# Tuning a nanobody against a Holdemania DUF1492 protein

The surface this nanobody covers is mostly helical, with leucines and a tyrosine set among charged side chains. It belongs to a DUF1492 domain-containing protein from Holdemania. Every structure and outcome here is a computer prediction, untested at the bench.

Target sequence: MNKPLKCREQEGVIRYLTQCYRKSCQRLKLHRFLTPEKKQEHKDQQQCDELTVALYESALEAMPETYREIIVREFLDESADGWFYNYYTKSTFYRLRQRAIHEFMDCLNV

Starting nanobody: EVQLVESGGGVVQPGGSLRLSCVASRIFIILRDMAWYRQTPGNQRDWLATISSSGSTTYADSVKGRFTVSRDNAKNTVYLQMNSLRPEDTALYYCRDELLGYWGQGTLVTVSS

Co-folded model of the target and the binder:
């Protein structure tokens, strides 16, 4: 029987996918400013980046709101240090964080 | 389907203030540059202000010092604080996602005495 991914391993996957999401957003931002000729030359990359963005955001939308907020604040909103102390005990937060990571991985079918 | 929904428009006297809101759904604004535009009848949409994903702001000369754009990523919302309003600010105001170019439906601002 294969062991399930450890929380640390799942966290590594989310960080990688979040970085892919960030890179796709950055490329899409720059794509806007290309000439029409250059836009056509990079059409395949642009479409790939749109799909990456859509997949990541669809996973966030599919999550229960509490878990979604945890993923967004922990992985996307780098200015959110200590945000949870007004809402949760430390032990409760880290239990919910593990659940949120698991839910994100499930929404991606991995 | 992506929606950007503007609100907060209305009728105000010259010199007055309004705060517009733009709430996004089906997209997340946290990594997106967001912008405000306005349009008067018979004209193209004019750019007013942009707020980057990092919070940096830029403004058109016509509104600099009077308008302030801000964002609340937790609420998936962008704001436009409009002060010292003039009759020439009367327009339909739109927010726009600058990543993929989605537009809102607009909110009307009327500045008249």
């Amino acid at each position: 029987m294969n062991k399930p991914l450890k929380c640390r391993e799942q966290e590594g996957v989310i960080r990688y996918l979040t970085q892919c999401y960030r890179k796709s957003c950055q490329r899409l931002k720059l794509h806007r400013f290309l000439t029409p000729e250059k836009k056509q030359e990079h059409k395949d990359q642009q479409q790939c980046d749109e799909l990456t963005v859509a997949l990541y955001e669809s996973a966030l939308e599919a999550m229960p709101e509490t878990y979604r907020e945890i993923i967004v604040r922990e992985f996307l909103d780098e200015s959110a240090d200590g945000w949870f102390y007004n809402y949760y005990t430390k032990s409760t937060f880290y239990r919910l964080r593990q659940r949120a990571i698991h839910e994100f991985m499930d929404c991606l079918n991995v | 389907e992506v929606q950007l929904v503007e609100s907060g428009g209305g009728v105000v006297q010259p010199g007055g203030s309004l705060r517009l809101s733009c709430v996004a759904s089906r997209i997340f604004i946290i990594l997106r540059d967001m912008a405000w535009y306005r349009q008067t009848p018979g004209n193209q949409r004019d750019w007013l202000a942009t707020i980057s994903s990092s919070g940096s702001t830029t403004y058109a000369d016509s509104v600099k010092g009077r308008f302030t754009v801000s964002r609340d990523n937790a609420k998936n919302t962008v704001y436009l604080q409009m002060n010292s309003l003039r009759p020439e600010d009367t327009a339909l105001y739109y927010c726009r996602d600058e990543l993929l170019g989605y537009w809102g439906q607009g909110t009307l601002v009327t500045v008249s005495s």

Numbering runs sequentially along each chain, rather than by an antibody scheme. The binder reaches the target through its CDR1 and CDR3 loops. Each trial mutates the parent, the best design so far.

## F28V and L99F

The binder's Phe28, in CDR1, rests against target Glu57, Leu60, Glu61 and Arg68, and its backbone hydrogen-bonds to Glu57. Its Leu99, in CDR3, meets target Cys25, Leu28 and Lys29. Does predicted binding go up, down or stay flat?

Sharply down. No reliable binding arrangement emerges, and either mutation could be responsible.

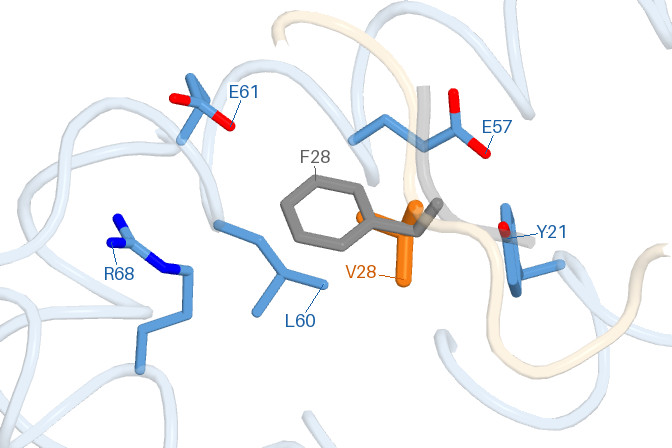
F28V near target Glu57, Leu60 and Arg68, with the old side chain gray, the new one orange and target residues blue. In every panel, a dashed line is a polar contact in that particular model; the discussion ignores those that don't recur across predictions.

## L31F and R32S

In CDR1, Leu31 touches target Tyr21, Arg22 and Cys25, while the binder's Arg32 forms a salt bridge with target Glu57. What is the predicted verdict?

Strongly detrimental. The binder's placement becomes uncertain. Serine cannot make that salt bridge, though the bulkier phenylalanine may also contribute.

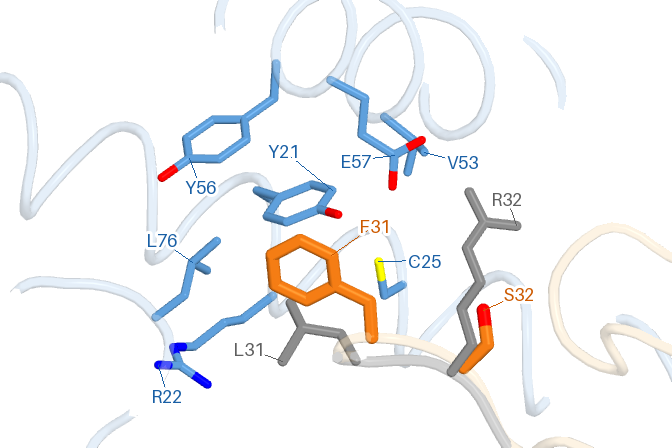
L31F and R32S, overlaid on the parent's pose, near target Tyr21, Cys25 and Glu57.

## I27R and L31F

CDR1's Ile27 only grazes target Glu57, and Leu31 sits against target Tyr21, Arg22 and Cys25. Is this variant expected to bind more tightly or more loosely?

More loosely. Arg27 brushes target Glu61, and Phe31 moves to target Glu57 and Leu60. Phe28 loses its hold on Glu57, and Ile30 leaves target Leu76, suggesting that the loop has shifted.

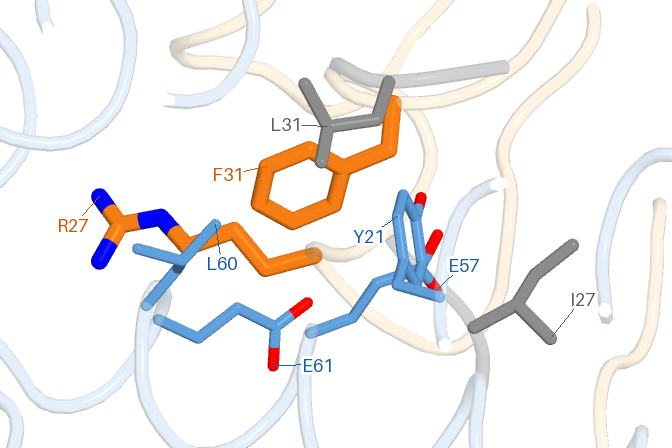
I27R and L31F near target Glu57, Leu60 and Glu61, with the parent overlaid on the new pose.

## F28A

Alanine removes the ring that the binder lays against target Glu57, Leu60, Glu61 and Arg68. How does predicted affinity change?

It falls steeply, leaving no dependable model of the complex. A methyl group probably covers too little of Leu60 and the carbon stems of its charged neighbors.

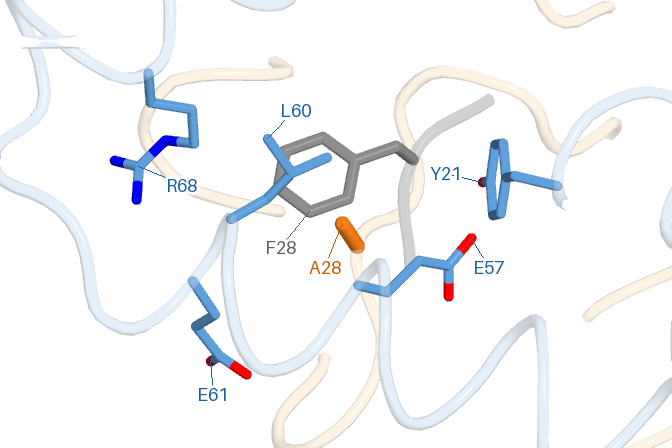
F28A near target Glu57, Leu60, Glu61 and Arg68.

## F28L

Leucine offers the same target patch, around Leu60, a branched hydrophobic group in place of Phe28's ring. Is it a predicted improvement?

No, a big step backward, again without a settled position. Hydrophobicity alone seems insufficient, and the ring's size or flatness may matter.

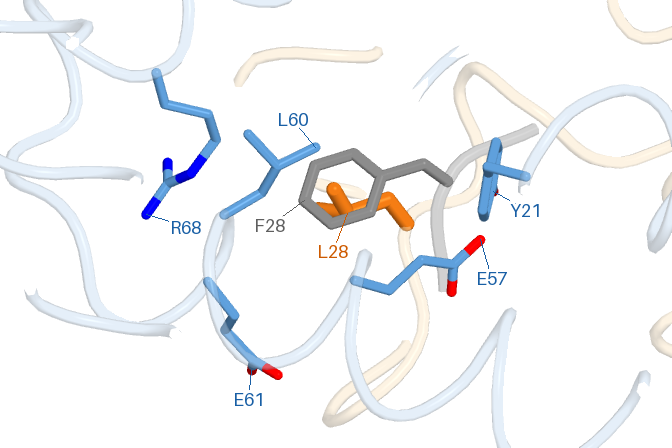
F28L near target Glu57, Leu60, Glu61 and Arg68.

## I30T

Ile30, in CDR1, leans on target Leu76 and Asp77. Threonine is similarly branched but carries a hydroxyl. Which way does predicted binding move?

Down. Thr30 keeps both partners and Leu31 gains target Leu76, but Phe28 loses target Glu61. A polar group may be a poorer neighbor for Leu76.

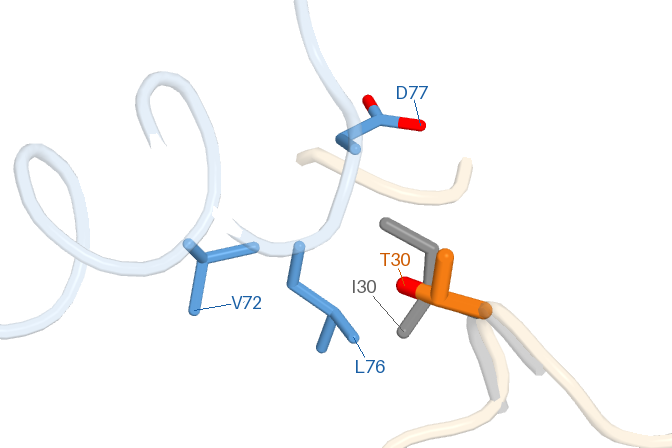
I30T near target Val72, Leu76 and Asp77.

## L31Y

The binder's Leu31, against target Tyr21, Arg22 and Cys25, becomes a ring tipped with a hydroxyl. What is the computed verdict?

Beneficial, so L31Y joins the parent. Tyr31 retains those contacts, reaches target Leu76, and hydrogen-bonds to Arg22 and the Leu76 backbone. Combining packing with polar bonds likely outweighs the contact that binder Leu100 loses with target Leu28.

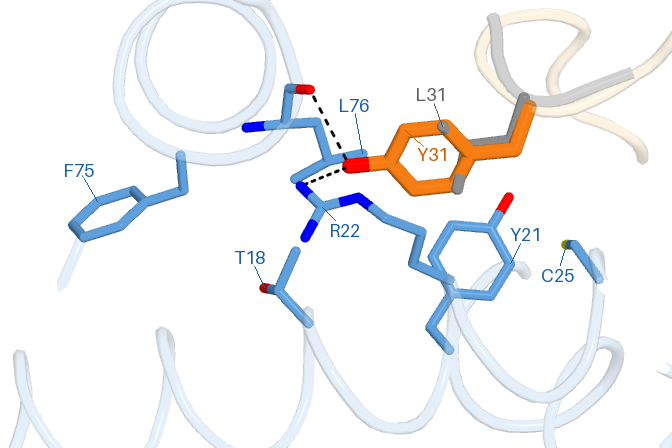
L31Y near target Tyr21, Arg22, Cys25 and Leu76.

## I27E and Y31R

The binder's Ile27 skims target Glu57, while Tyr31 spans target Tyr21, Arg22, Cys25 and Leu76. Both become charged. Is predicted binding tighter or looser?

Much looser, with no trustworthy placement. Glu27 could repel target Glu57 and Arg31 could repel target Arg22, but the effects cannot be separated.

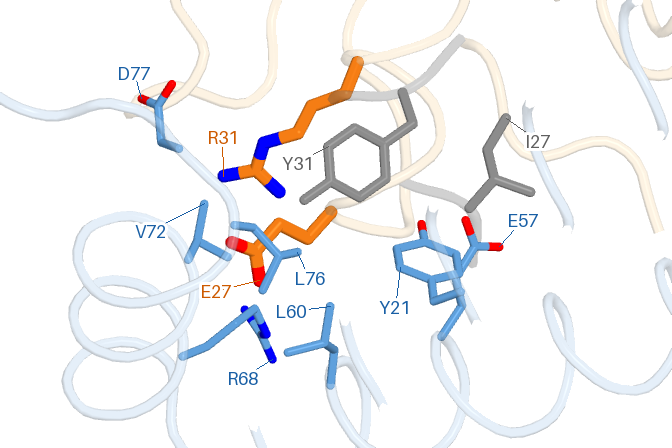
I27E and Y31R, overlaid on the parent's pose, near target Tyr21, Glu57 and Leu76.

## I27T and D33M

In CDR1, Ile27 hardly meets target Glu57, whereas Asp33 forms a salt bridge with target Lys29. What happens to predicted affinity?

It drops heavily, and the complex becomes uncertain. Methionine cannot pair with lysine's charge, although Thr27 may share the blame.

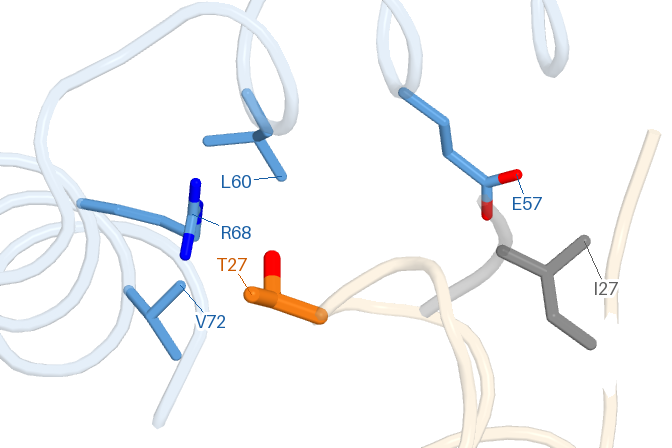
I27T, overlaid on the parent's pose, near target Glu57, Leu60 and Arg68.

## D33I and L100R

The binder's Asp33 pairs with target Lys29, and Leu100, in CDR3, rests on target Glu50. Does the model see an improvement?

No, a major setback, with no clear binding mode. Arg100 might in principle attract Glu50, but the variant gives up both a salt bridge and a hydrophobic side chain.

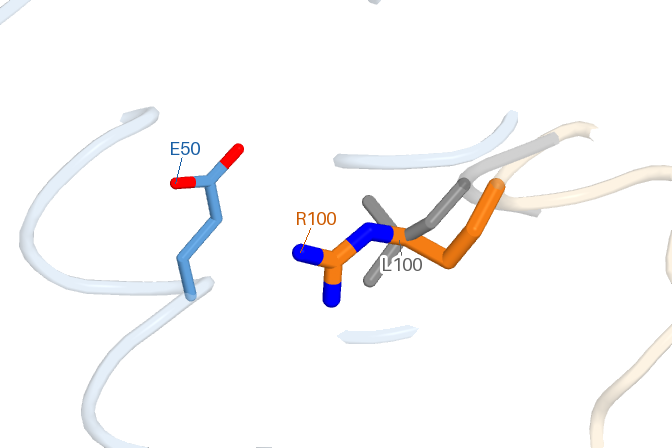
L100R near target Glu50.

## Y31M and L100N

The binder's Tyr31 hydrogen-bonds to target Arg22 and the Leu76 backbone, and Leu100 touches target Glu50. Is predicted binding up, down or flat?

Far down. Met31 still meets target Tyr21, Arg22 and Cys25 but loses Leu76 and the hydrogen bonds. Asn100 finds no lasting partner, so both loops appear to lose grip.

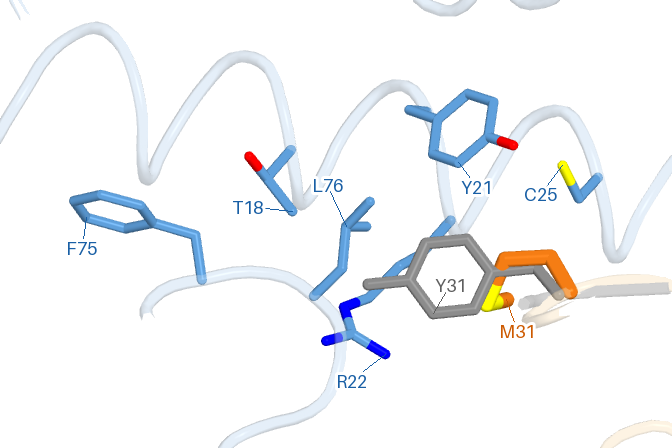
Y31M near target Tyr21, Arg22, Cys25 and Leu76.

## I27G

Glycine strips away the side chain of binder Ile27, which has only a glancing contact with target Glu57. What is the predicted verdict?

Severely detrimental, and the binder has no convincing position. So faint a contact doesn't explain this. Isoleucine may support CDR1's shape, which flexible glycine could loosen.

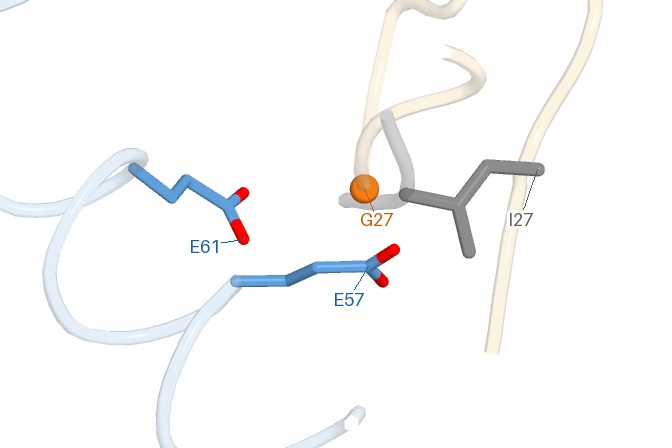
I27G near target Glu57 and Glu61.

## E98A

CDR3's Glu98 holds the target's Arg32 through a salt bridge and a backbone hydrogen bond. Should alanine bind more tightly or more loosely?

More loosely, the model predicts. The backbone bond survives, but the salt bridge goes, as does Tyr31's hydrogen bond to target Arg22. Either loss could contribute.

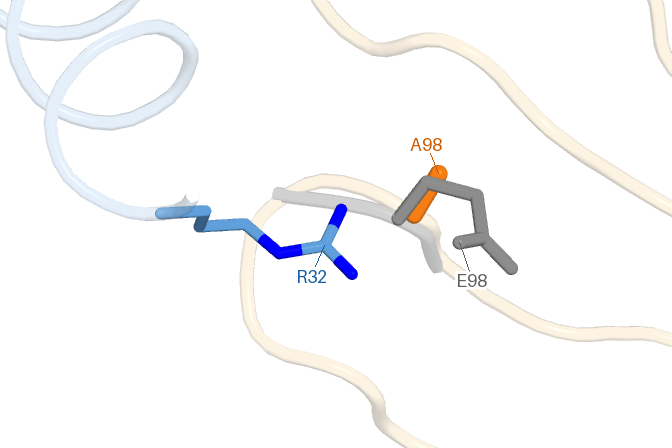
E98A near target Arg32.

## R26K and I30V

In CDR1, Arg26 lightly brushes target Glu57 and Glu61, and Ile30 contacts target Leu76 and Asp77. How does predicted affinity respond?

It rises, and both mutations are kept. Lys26 settles against Glu61, Val30 retains its partners, and the binder's framework residue Asn73 now touches and hydrogen-bonds to Asp77. Smaller side chains may allow a closer fit, though neither can be credited alone.

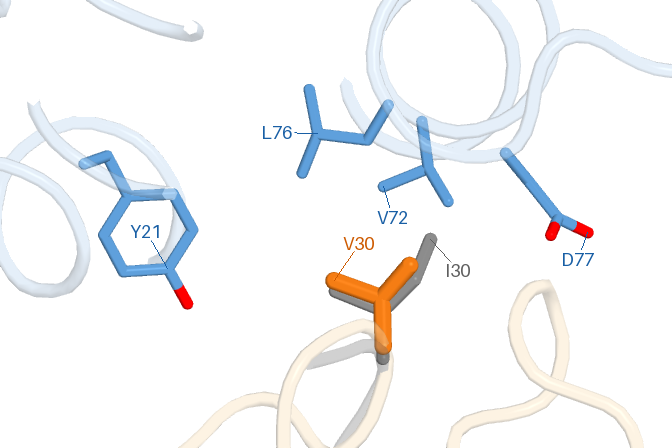
I30V near target Val72, Leu76 and Asp77.

## K26R and Y31V

The binder's Lys26 lies against target Glu61, and Tyr31 bridges the target's Tyr21 region and Leu76. Is this pair a predicted improvement?

No, a large step back. Arg26 makes only faint contact, and Val31 reaches just target Tyr21 and Cys25. Phe28 also loses target Glu61, and framework Ala74 leaves target Arg73. Valine is probably too short for the gap, though Arg26 may contribute.

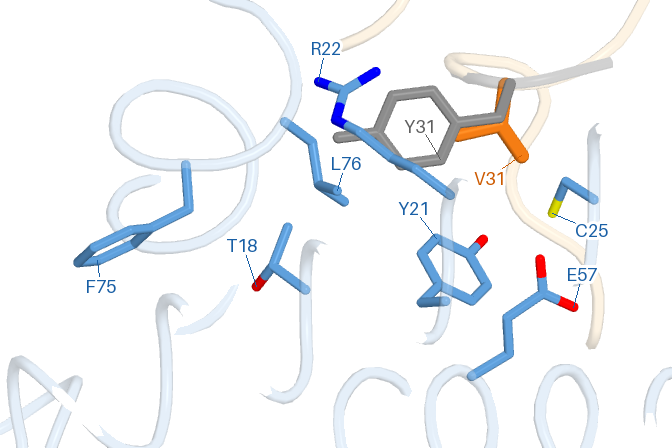
Y31V near target Tyr21, Arg22, Cys25 and Leu76.

## F28Y and E98L

The binder's Phe28 covers target Glu57, Leu60, Glu61 and Arg68, while Glu98 pairs with target Arg32. Where does predicted binding go?

Down. Tyr28 adds hydrogen bonds to Glu61 and Arg68 but no longer packs against Glu61. Leu98 keeps the backbone bond without the salt bridge. Extra hydrogen bonds evidently guarantee nothing, although the leucine could be masking a benefit.

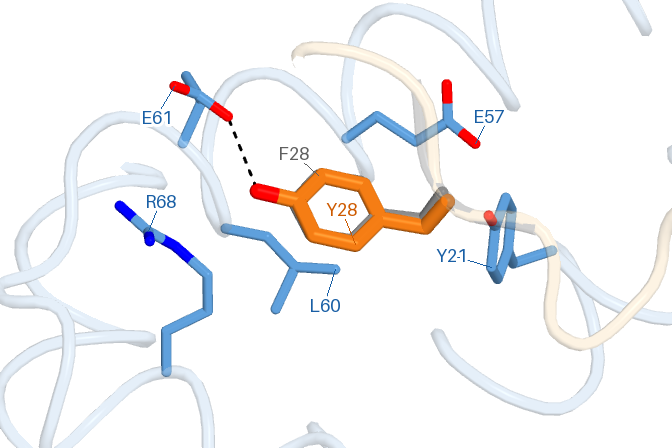
F28Y near target Glu57, Leu60, Glu61 and Arg68.

## F28L and L99F

The binder's Phe28 sits on the target's Leu60 patch, and Leu99 meets target Cys25, Leu28 and Lys29. What is the computed verdict on swapping them?

Detrimental. The binder's new Leu28 keeps target Glu57 and Leu60 but trades Glu61 and Arg68 for Tyr21 and Tyr56. Phe99 misses Cys25. Framework Lys75 gains a salt bridge to target Glu69, and binder Arg96 escapes the like charge of target Arg32. However, Glu98 loses its salt bridge and Leu100 leaves target Glu50, suggesting a displaced CDR3.

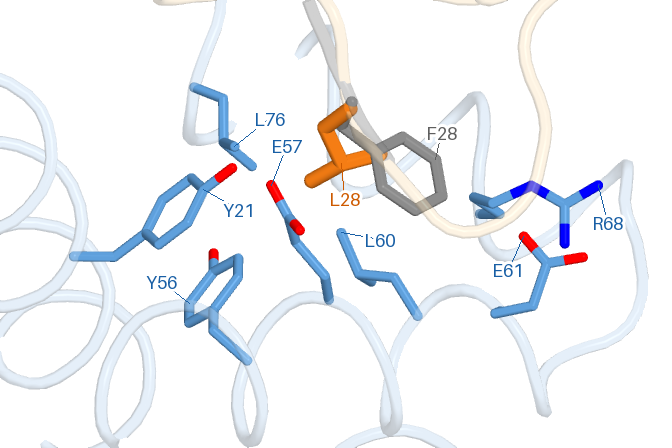
F28L near target Tyr21, Tyr56, Glu57 and Leu60.

## V30K and Y31R

The binder's Val30 touches target Leu76 and Asp77, and Tyr31 nestles among target Tyr21, Arg22, Cys25 and Leu76. Is tighter or looser binding predicted?

Far looser, with no credible arrangement. Although Asp77 offers a negative charge, these positive side chains probably suit Leu76 and Arg22 poorly.

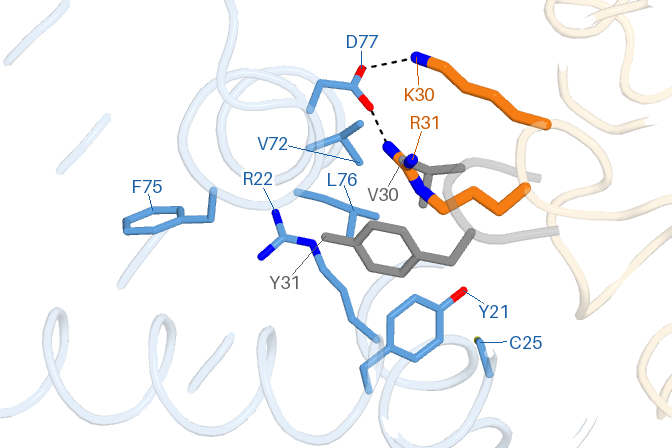
V30K and Y31R near target Arg22, Leu76 and Asp77.

## E98Q and L100F

In CDR3, Glu98 makes a salt bridge and a backbone hydrogen bond with target Arg32, and Leu100 touches target Glu50. What becomes of predicted affinity?

It rises, and both mutations are carried forward. Gln98 keeps only the backbone bond, Phe100 reaches target Leu28 as well as Glu50, and framework Lys75 forms a salt bridge with target Glu69. Broader packing may offset the lost charge, but neither mutation is tested alone.

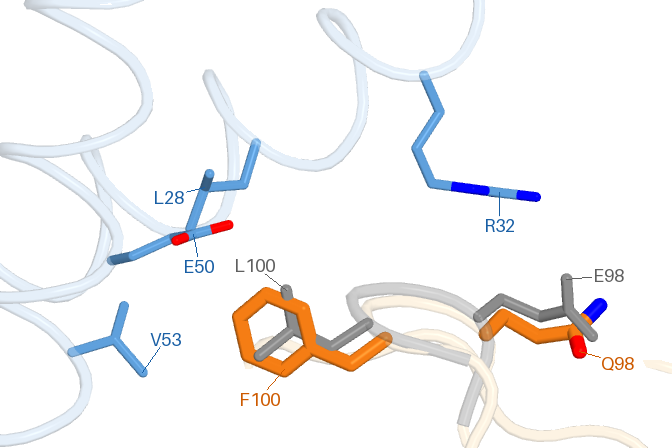
E98Q and L100F near target Leu28, Arg32 and Glu50.

## What this target wants

The best design carries R26K, I30V, L31Y, E98Q and L100F. It is predicted to be far better than the start, with a confidently modelled interface.

Final nanobody: EVQLVESGGGVVQPGGSLRLSCVASKIFIVYRDMAWYRQTPGNQRDWLATISSSGSTTYADSVKGRFTVSRDNAKNTVYLQMNSLRPEDTALYYCRDQLFGYWGQGTLVTVSS

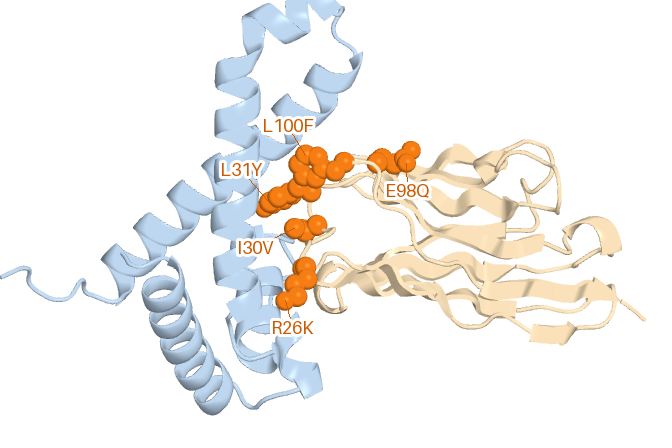
The final complex, with the target pale blue, the binder pale orange and the mutated side chains as orange spheres.

The predictions favor an interface built around aromatic residues in CDR1. Binder position 28 prefers phenylalanine against target Leu60 and its charged neighbors. Position 31 prefers tyrosine, which spans target Tyr21 to Leu76 and hydrogen-bonds to the Leu76 backbone, though its bond to Arg22 is absent from the final model. Position 30 suits a small hydrophobic side chain, and Ile27 is worth keeping despite its slight contact.

Charge matching surrounds this core: binder Arg32 with target Glu57, Asp33 with target Lys29, and Lys26 beside target Glu61. The binder's framework Asn73 and Lys75 add bonds to target Asp77 and Glu69. In CDR3, the favored combination puts Leu99 and Phe100 against target Leu28, with Gln98 bonded through its backbone to target Arg32.

The predictions argue against shrinking binder positions 27, 28 or 31, putting polar or charged groups at 30 or 100, using arginine at 31, and removing the charges at 32 or 33. The single mutations at 27, 28, 30 and 31 give the firmest evidence, while most other preferences rest on paired changes.